The target was a bacterial TerB family tellurite resistance protein.

Target sequence: MFLNKLSNNEKNAFLELAHYIARSDNDFSDKQKAIIQTYCLEMQINNIDFNQSSFEIKSVLENFKTENSQKIILLELMALVYSDNILHDKERDVLNQIIEIFNFNPALLNVYSEWTKSILAITAQGQALLEL

Starting nanobody (both chains are numbered sequentially, with no antibody numbering scheme): QVQLVETGGGLVQAGGSLRLSCAASGSTFLLAIMGWFRQAPGKEREFVATINLDTGGTYYADSVKGRFTISRDNGKNMVYLQMHSLKPEDTAIYYCAAIPRLLYPAGGVYQYWGQGTQVTVSS

Backbone model:
Amino acid sequence: MFLNKLSNNEKNAFLELAHYIARSDNDFSDKQKAIIQTYCLEMQINNIDFNQSSFEIKSVLENFKTENSQKIILLELMALVYSDNILHDKERDVLNQIIEIFNFNPALLNVYSEWTKSILAITAQGQALLEL
Amino acid sequence: QVQLVETGGGLVQAGGSLRLSCAASGSTFLLAIMGWFRQAPGKEREFVATINLDTGGTYYADSVKGRFTISRDNGKNMVYLQMHSLKPEDTAIYYCAAIPRLLYPAGGVYQYWGQGTQVTVSS
Repeated sequence: MFLNKLSNNEKNAFLELAHYIARSDNDFSDKQKAIIQTYCLEMQINNIDFNQSSFEIKSVLENFKTENSQKIILLELMALVYSDNILHDKERDVLNQIIEIFNFNPALLNVYSEWTKSILAITAQGQALLEL
Repeated sequence: QVQLVETGGGLVQAGGSLRLSCAASGSTFLLAIMGWFRQAPGKEREFVATINLDTGGTYYADSVKGRFTISRDNGKNMVYLQMHSLKPEDTAIYYCAAIPRLLYPAGGVYQYWGQGTQVTVSS
């Protein structure tokens, strides 16, 4: 939705984060693979061969220098994790860690989560109405 | 209420060229993203290329980058895959697929699929 507002360095860092969080529950689903492909299309960057053993979350997050960029990636990651309509504990822990590293109010997770659920519901309703 | 139909498949010699077409019909205003996937016998379906119908932005799998070009003609509700420098490894059933407009901004997935068209590349 807002990924085109990121810098090139931020786009690459976001792609690493998306891979990391999508793989956090030991399965990298076909649905999550498709979502990451649409990120590559939106950001106009190549996909990566993700190496979890070299991933360091604090180092990757240092690429997001502005509060706007930090909020963008948090919202976009929230949409990725809600792709199966459930926020799993491991994904919640990763998102909480991001909020803590960015020094945001801890309540922000619940606010963004409720916004994401509402957007997904409204867009699904709109799509269904147009297909009737 | 959206239907996708692929045409243009066939037999071609290695190094040759082929152009696939995907015709969209029905409520085509619903579509935001279209793409091509392929499946060789006994293998999983793999991503080939995708295009944003509004912006014209494209994204390609590494295995086809520089050889294949995805394009659109929104006036005809058509998406094309121009294939050059074809290899025997490109032999597969090629599928056209689409993402609904309202689902795309929220991490949508390919919801509509065509029946596929066979591409066979002989040496």

All structures and binding changes described here were computed predictions, not experimental observations.

Step 1 was T50F, in the nanobody's CDR2, and computed binding went down sharply. The threonine had rested against the target's helical residue L41, whereas the phenylalanine variant could not be placed on the target with any confidence. A larger hydrophobic group can look like a natural partner for a leucine, but it needs room, and this site probably had too little for a ring. The starting design remained the running best.

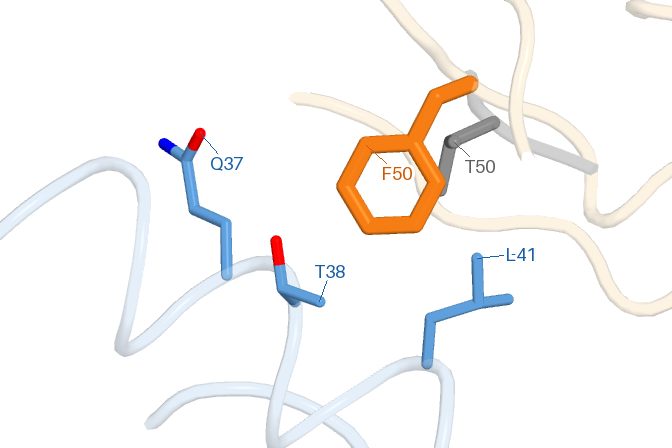
T50F beside target residues Q37, T38 and L41, with the old side chain in gray, the new one in orange and the target's residues in blue. The close-ups each come from a single predicted structure, whose polar contacts are dashed; the text follows the consensus of the predictions, so the two can differ.

Step 2 tried L103M in CDR3, which was predicted to be neutral. Leucine and methionine both lay against the target's Q127. They are nonpolar and similar in size, so the more flexible methionine apparently did the same job. The leucine stayed.

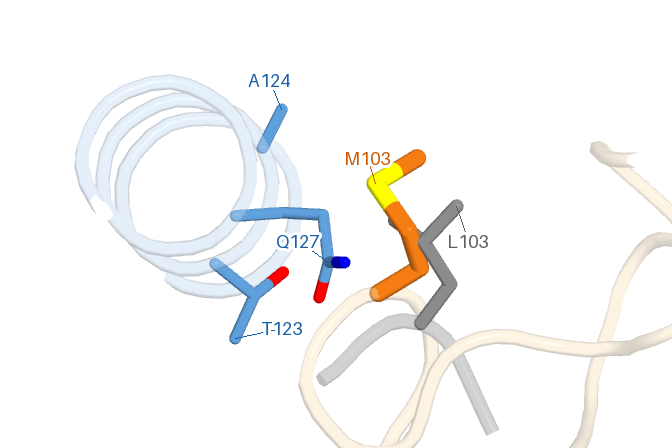
L103M with the target's T123, A124 and Q127.

In step 3, the CDR2 mutation I51V left computed binding essentially unchanged. The isoleucine only grazed the target's L41, and the same was true of valine. Trimming a carbon from a residue so marginal to the interface seemed to matter little, and the mutation was not kept.

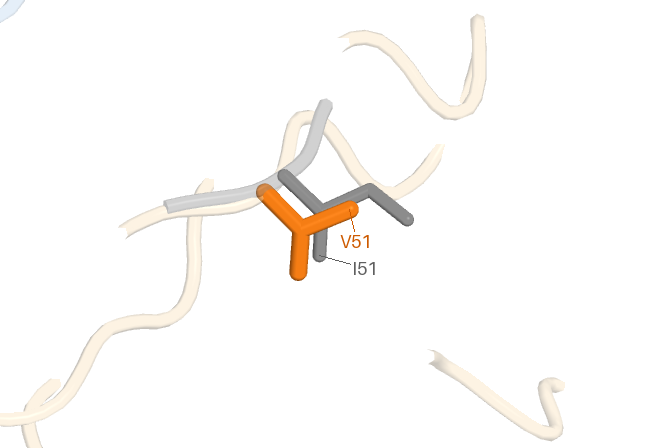
I51V, with no target residue near enough to be drawn.

Step 4, Y112R in CDR3, was predicted to be strongly deleterious. The tyrosine had formed a hydrogen bond with the target's E131. Arginine could in principle have paired with that glutamate, yet the variant yielded no reliable complex. A complementary charge was perhaps no substitute for a rigid ring that held a polar group in the right place. Y112 was retained.

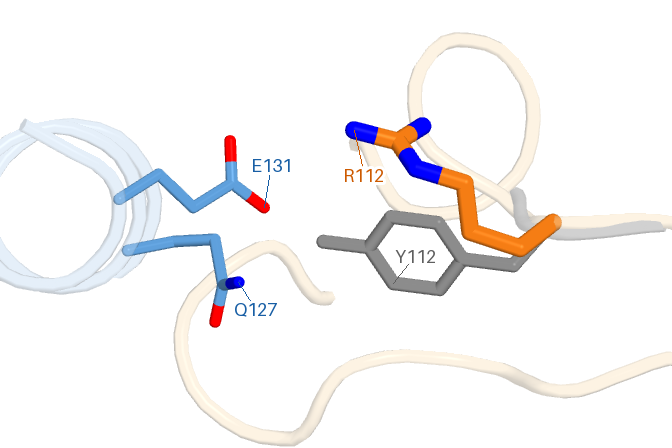
Y112R laid onto the earlier design's pose, near the target's Q127 and E131.

L102F, another CDR3 mutation, was step 5 and came out as harmless in the prediction. The leucine had sat against G126 and Q127 in the target's C-terminal helix. The phenylalanine leaned on the target's L130 instead, and its backbone formed a hydrogen bond with the target's T123. Elsewhere, the nanobody's Y59 picked up a contact with the target's Q37. The new contacts seemed roughly to balance the lost ones, and the running best did not change.

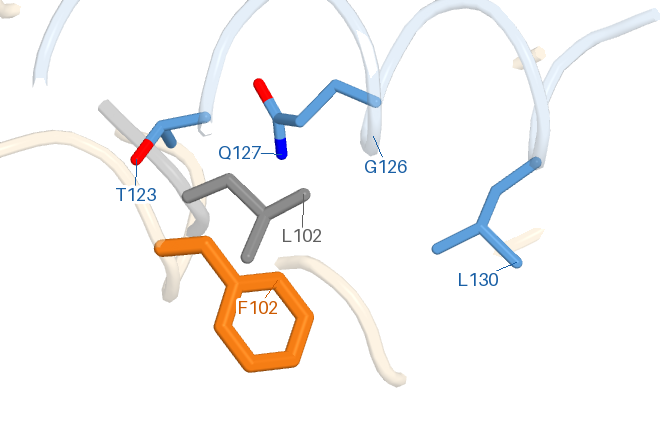
L102F among target residues T123, G126, Q127 and L130.

Step 6 put methionine at the same position, and L102M was neither superior nor inferior by the score. This side chain moved from the target's G126 and Q127 to its T123. In the same loop, the backbone of R101 gained a hydrogen bond to the target's Q127, and Y104 reached the target's L75 and W115. These extra contacts brought no computed gain, so the starting design was still the running best. Position 102 appeared to accept several hydrophobic shapes, with the loop adjusting around each.

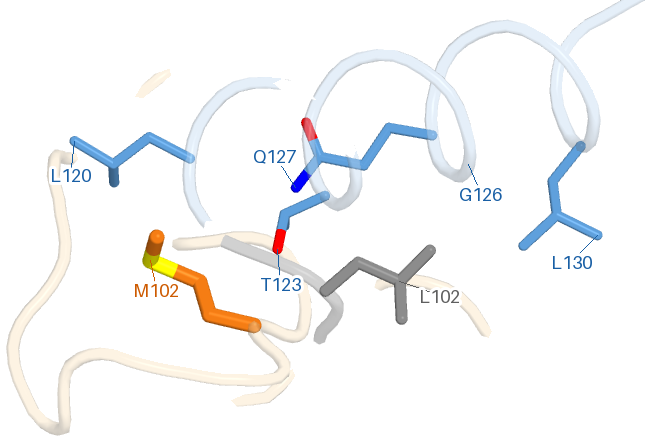
L102M with the target's L120, T123, G126, Q127 and L130.

With step 7, Y59H in CDR2, computed binding went up. The tyrosine had lain across the target's C40, L41 and N46 and made a hydrogen bond to the backbone of its N47. Histidine kept C40 and L41, gave up the loop residues N46 and N47, and both touched and hydrogen-bonded to the target's Q37. The smaller ring, whose nitrogens can pair with a glutamine amide, probably suited this helix face better. The gain came even though the nanobody's L102 lost its contact with the target's Q127. Y59H became the running best.

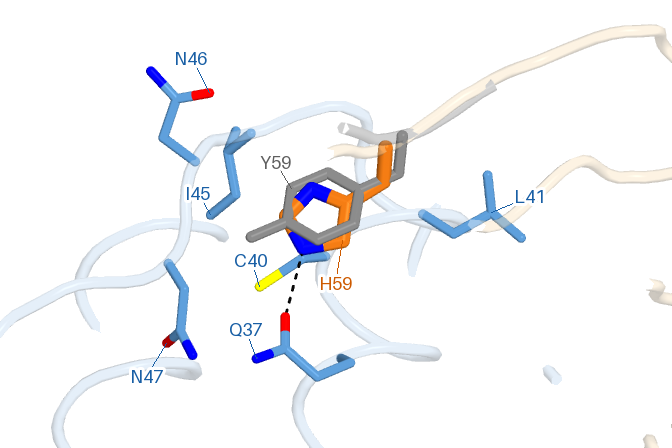
Y59H beside the target's Q37, C40, L41, N46 and N47.

Step 8 was Y112L, which was far inferior to the running best by the score. In that design, the tyrosine hydrogen-bonded to both Q127 and E131 of the target. Leucine has no polar side-chain group to offer them, and no dependable binding mode was found. Taken with the arginine result, this suggested that the site wanted tyrosine's combination of ring and hydroxyl, which was kept.

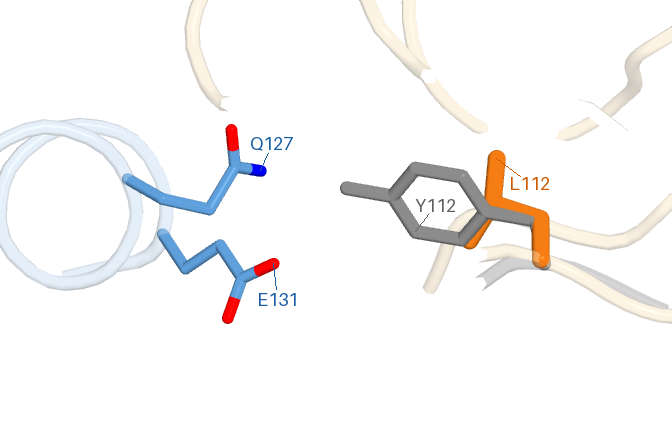
Y112L superimposed on the earlier design's pose, with the target's Q127 and E131.

Step 9 combined G57Y+H59N in CDR2, and the pair was predicted to be very harmful. G57 had been only just within reach of the target's L41 and Q44, while H59 had engaged its Q37, C40 and L41. The variant's position on the target was too uncertain to read contacts from. Tyrosine may have crowded or strained a turn suited to glycine, or asparagine may have covered too little of the surface under the histidine ring. Neither mutation was tested alone, and both were dropped.

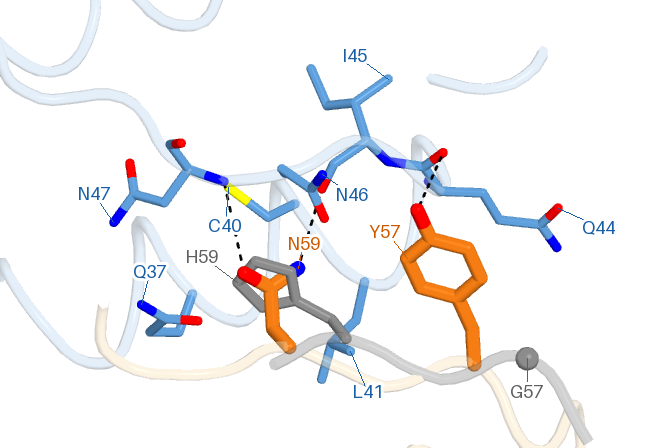
G57Y+H59N with target residues Q37, C40, L41, Q44 and N46.

In step 10, P100K caused a large fall in computed binding. This proline, near the start of CDR3, had rested on the target's Q127. Although the target's acidic E131 was close by, the lysine variant produced no trustworthy complex. Proline restricts the backbone, so the loop may have lost some of its shape along with a compact contact. P100 stayed.

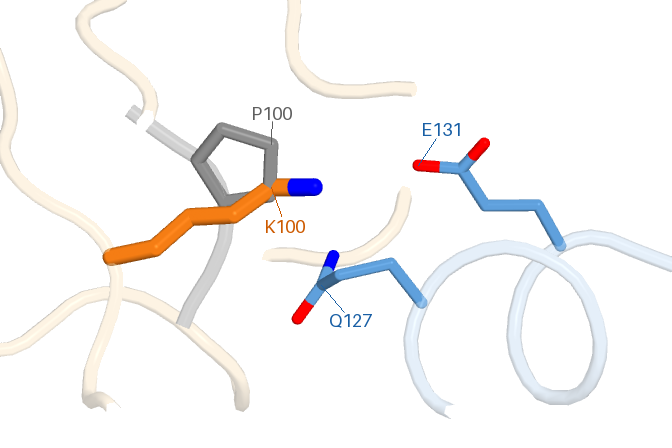
P100K near the target's Q127 and E131.

Step 11, Y104G in CDR3, was predicted to be highly deleterious. The tyrosine had lain against the target's T38, and with glycine there the complex could not be modelled confidently. Removing the ring would be expected both to leave a gap and to loosen the loop, and either could have accounted for the loss. The mutation was discarded.

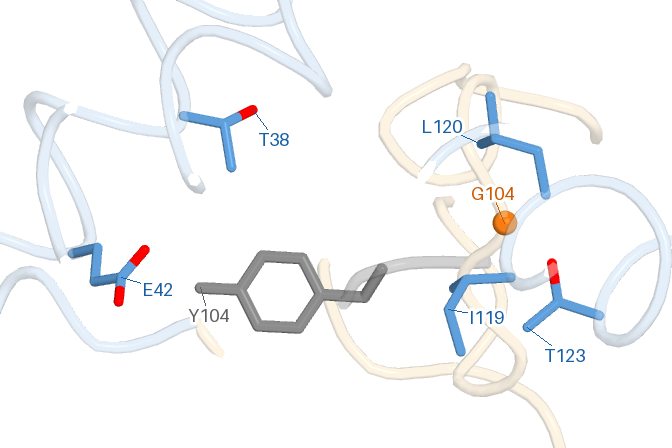
Y104G placed on the earlier design's pose, with the target's T38, E42, I119, L120 and T123.

For step 12 the mutations were I51W+P105E, and computed binding dropped steeply. I51 in CDR2 had been at the fringe of the target's L41, and P105 in CDR3 had touched its M1. No convincing arrangement emerged for the variant. Position 51 usually faces into a nanobody's own fold, where tryptophan might not have fitted, and glutamate brought a charge to a nonpolar contact. The two effects could not be separated, and Y59H remained the running best.

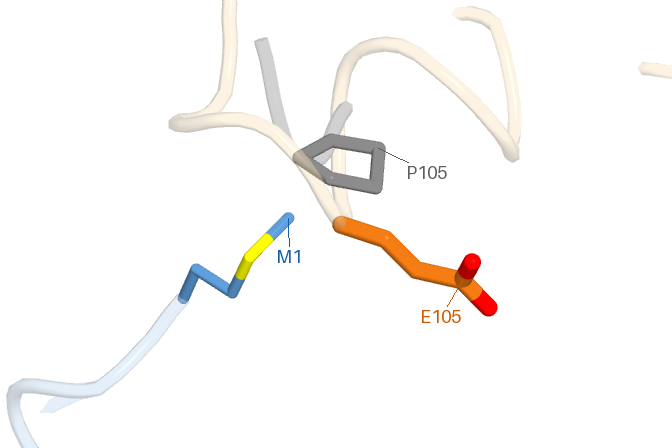
P105E, from the I51W+P105E pair, next to the target's M1.

Step 13 introduced G108R in CDR3 and was predicted to be strongly beneficial. The glycine had merely brushed the target's I35 and T38. Arginine extended along the target's I35, T38, Y39 and E42 and formed salt bridges with its E42 and E76. This chemistry plausibly explained the gain, since the long aliphatic stem could fill unused space while the positive tip met the glutamates. The backbones of the nanobody's L30 and L102 also gained hydrogen bonds to the target's Q127, and L102 recovered its packing there. The running best was now Y59H+G108R.

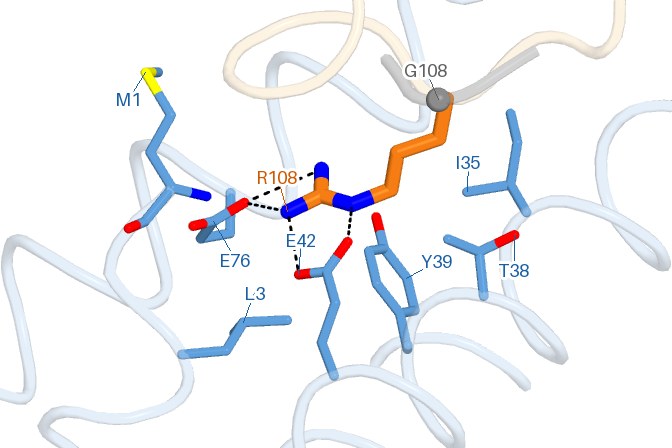
G108R among the target's I35, T38, Y39, E42 and E76.

Step 14 was H59F, and it was inferior by the score. Phenylalanine still covered the target's Q37, C40 and L41 and added N46, but it could not make histidine's hydrogen bond to Q37. Farther away, the nanobody's L30 lost its backbone hydrogen bond to the target's Q127 and its contact with E131, and framework residue F37 parted from the target's A34. Neither tyrosine nor phenylalanine had hydrogen-bonded to Q37, which suggested that this bond was part of histidine's advantage. H59 was kept.

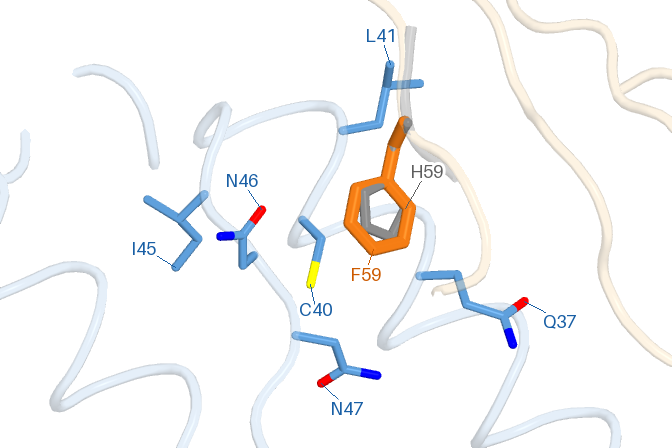
H59F with target residues Q37, C40, L41 and N46.

Step 15 paired L30M+P105L, in CDR1 and CDR3 respectively, and was predicted to be helpful. L30 had touched the target's Q127, L130 and E131, with a backbone hydrogen bond to Q127, whereas methionine retained only L130. At position 105, the proline's contact with the target's M1 gave way to a leucine contact with its T123. The nanobody's Y104 gained a contact with the target's T38, while L102 lost its hold on the target's Q127 and L130, hydrogen bond included. With so much lost, the contacts did not readily explain the improvement, and neither mutation could be credited alone. Both were carried into the running best.

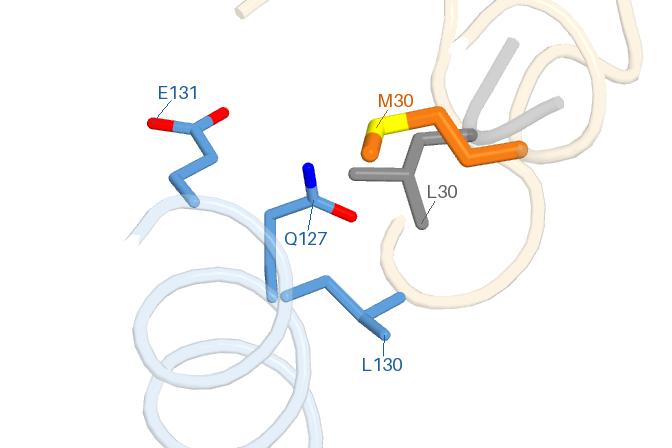
L30M, from the L30M+P105L pair, beside the target's Q127, L130 and E131.

In step 16, M30I+I33L in CDR1 sent computed binding down by a wide margin. The mutated residues kept their partners, with position 30 on the target's L130 and position 33 on its L41. The losses showed up in CDR3, where Y104 came away from the target's T38 and E42 and L105 left its T123. One or both changes in side-chain branching may have shifted the neighboring loop, a reminder that conservative swaps can act at a distance. Neither was kept.

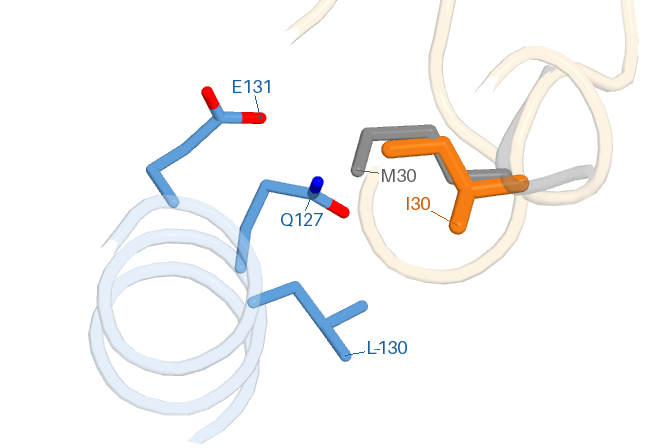
M30I, from the M30I+I33L pair, with the target's Q127, L130 and E131.

Step 17, L105F, was predicted to be neutral. The leucine had touched the target's T123, and the phenylalanine settled against its M1 and I119 instead. The nanobody's adjacent A106 switched from I119 to M1. This looked like an even exchange of largely nonpolar contacts, and L105 stayed.

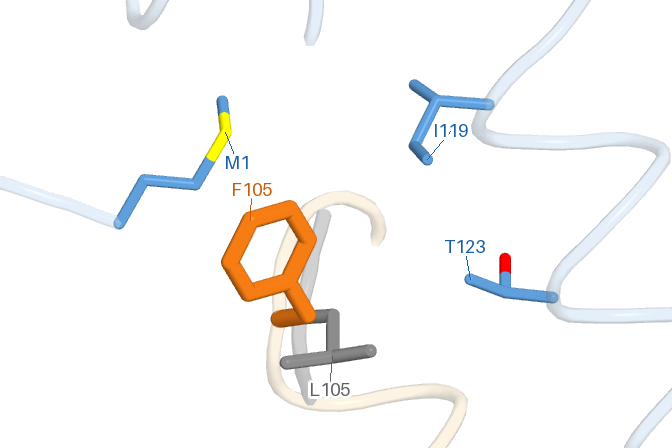
L105F near the target's M1, I119 and T123.

The best design overall was therefore the one from step 15. It carried L30M+Y59H+P105L+G108R and was far superior to the starting nanobody by the score.

Final sequence: QVQLVETGGGLVQAGGSLRLSCAASGSTFMLAIMGWFRQAPGKEREFVATINLDTGGTHYADSVKGRFTISRDNGKNMVYLQMHSLKPEDTAIYYCAAIPRLLYLAGRVYQYWGQGTQVTVSS

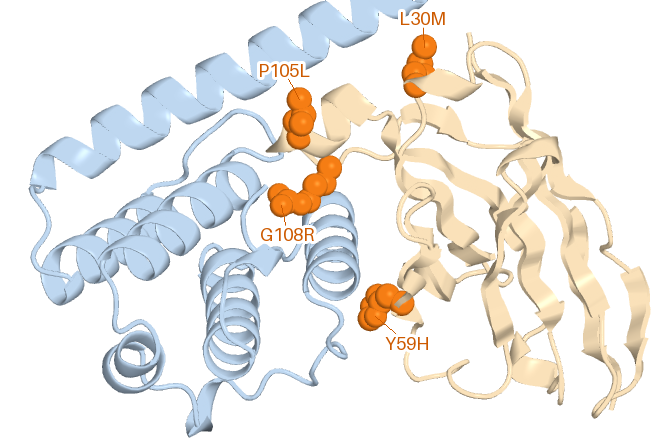
The whole final complex, with the target in pale blue, the nanobody in pale orange and the side chains that differ from the start as orange spheres.

Overall, the predictions favored a binder that engaged both the target's helical stretch from I35 to E42 and its C-terminal helix. On the former, the clearest gain came from arginine at nanobody position 108, long enough to lie along the helix and reach the target's E42 and E76. Position 59 did best with histidine, a small polar ring that covered the target's C40 and L41 while hydrogen-bonding to Q37. The nanobody's compact T50 and its I33 also met L41, and its Y104 lay against the target's T38 and E42.

On the C-terminal helix, the predictions favored keeping the nanobody's Y112 to hydrogen-bond with the target's Q127 and E131, and its P100 against Q127. Nanobody positions 102, 103 and 105 were more forgiving and accepted the hydrophobic replacements tried there, with M30 and L105 favored as a pair.

The changes to avoid, according to the predictions, were a bulky ring at 50, phenylalanine at 59, lysine at 100, glycine at 104 and arginine or leucine at 112. G57Y+H59N, I51W+P105E and M30I+I33L were also disfavored, though only as pairs. Added size or charge paid off most where there appeared to be both free space and a matching partner on the target.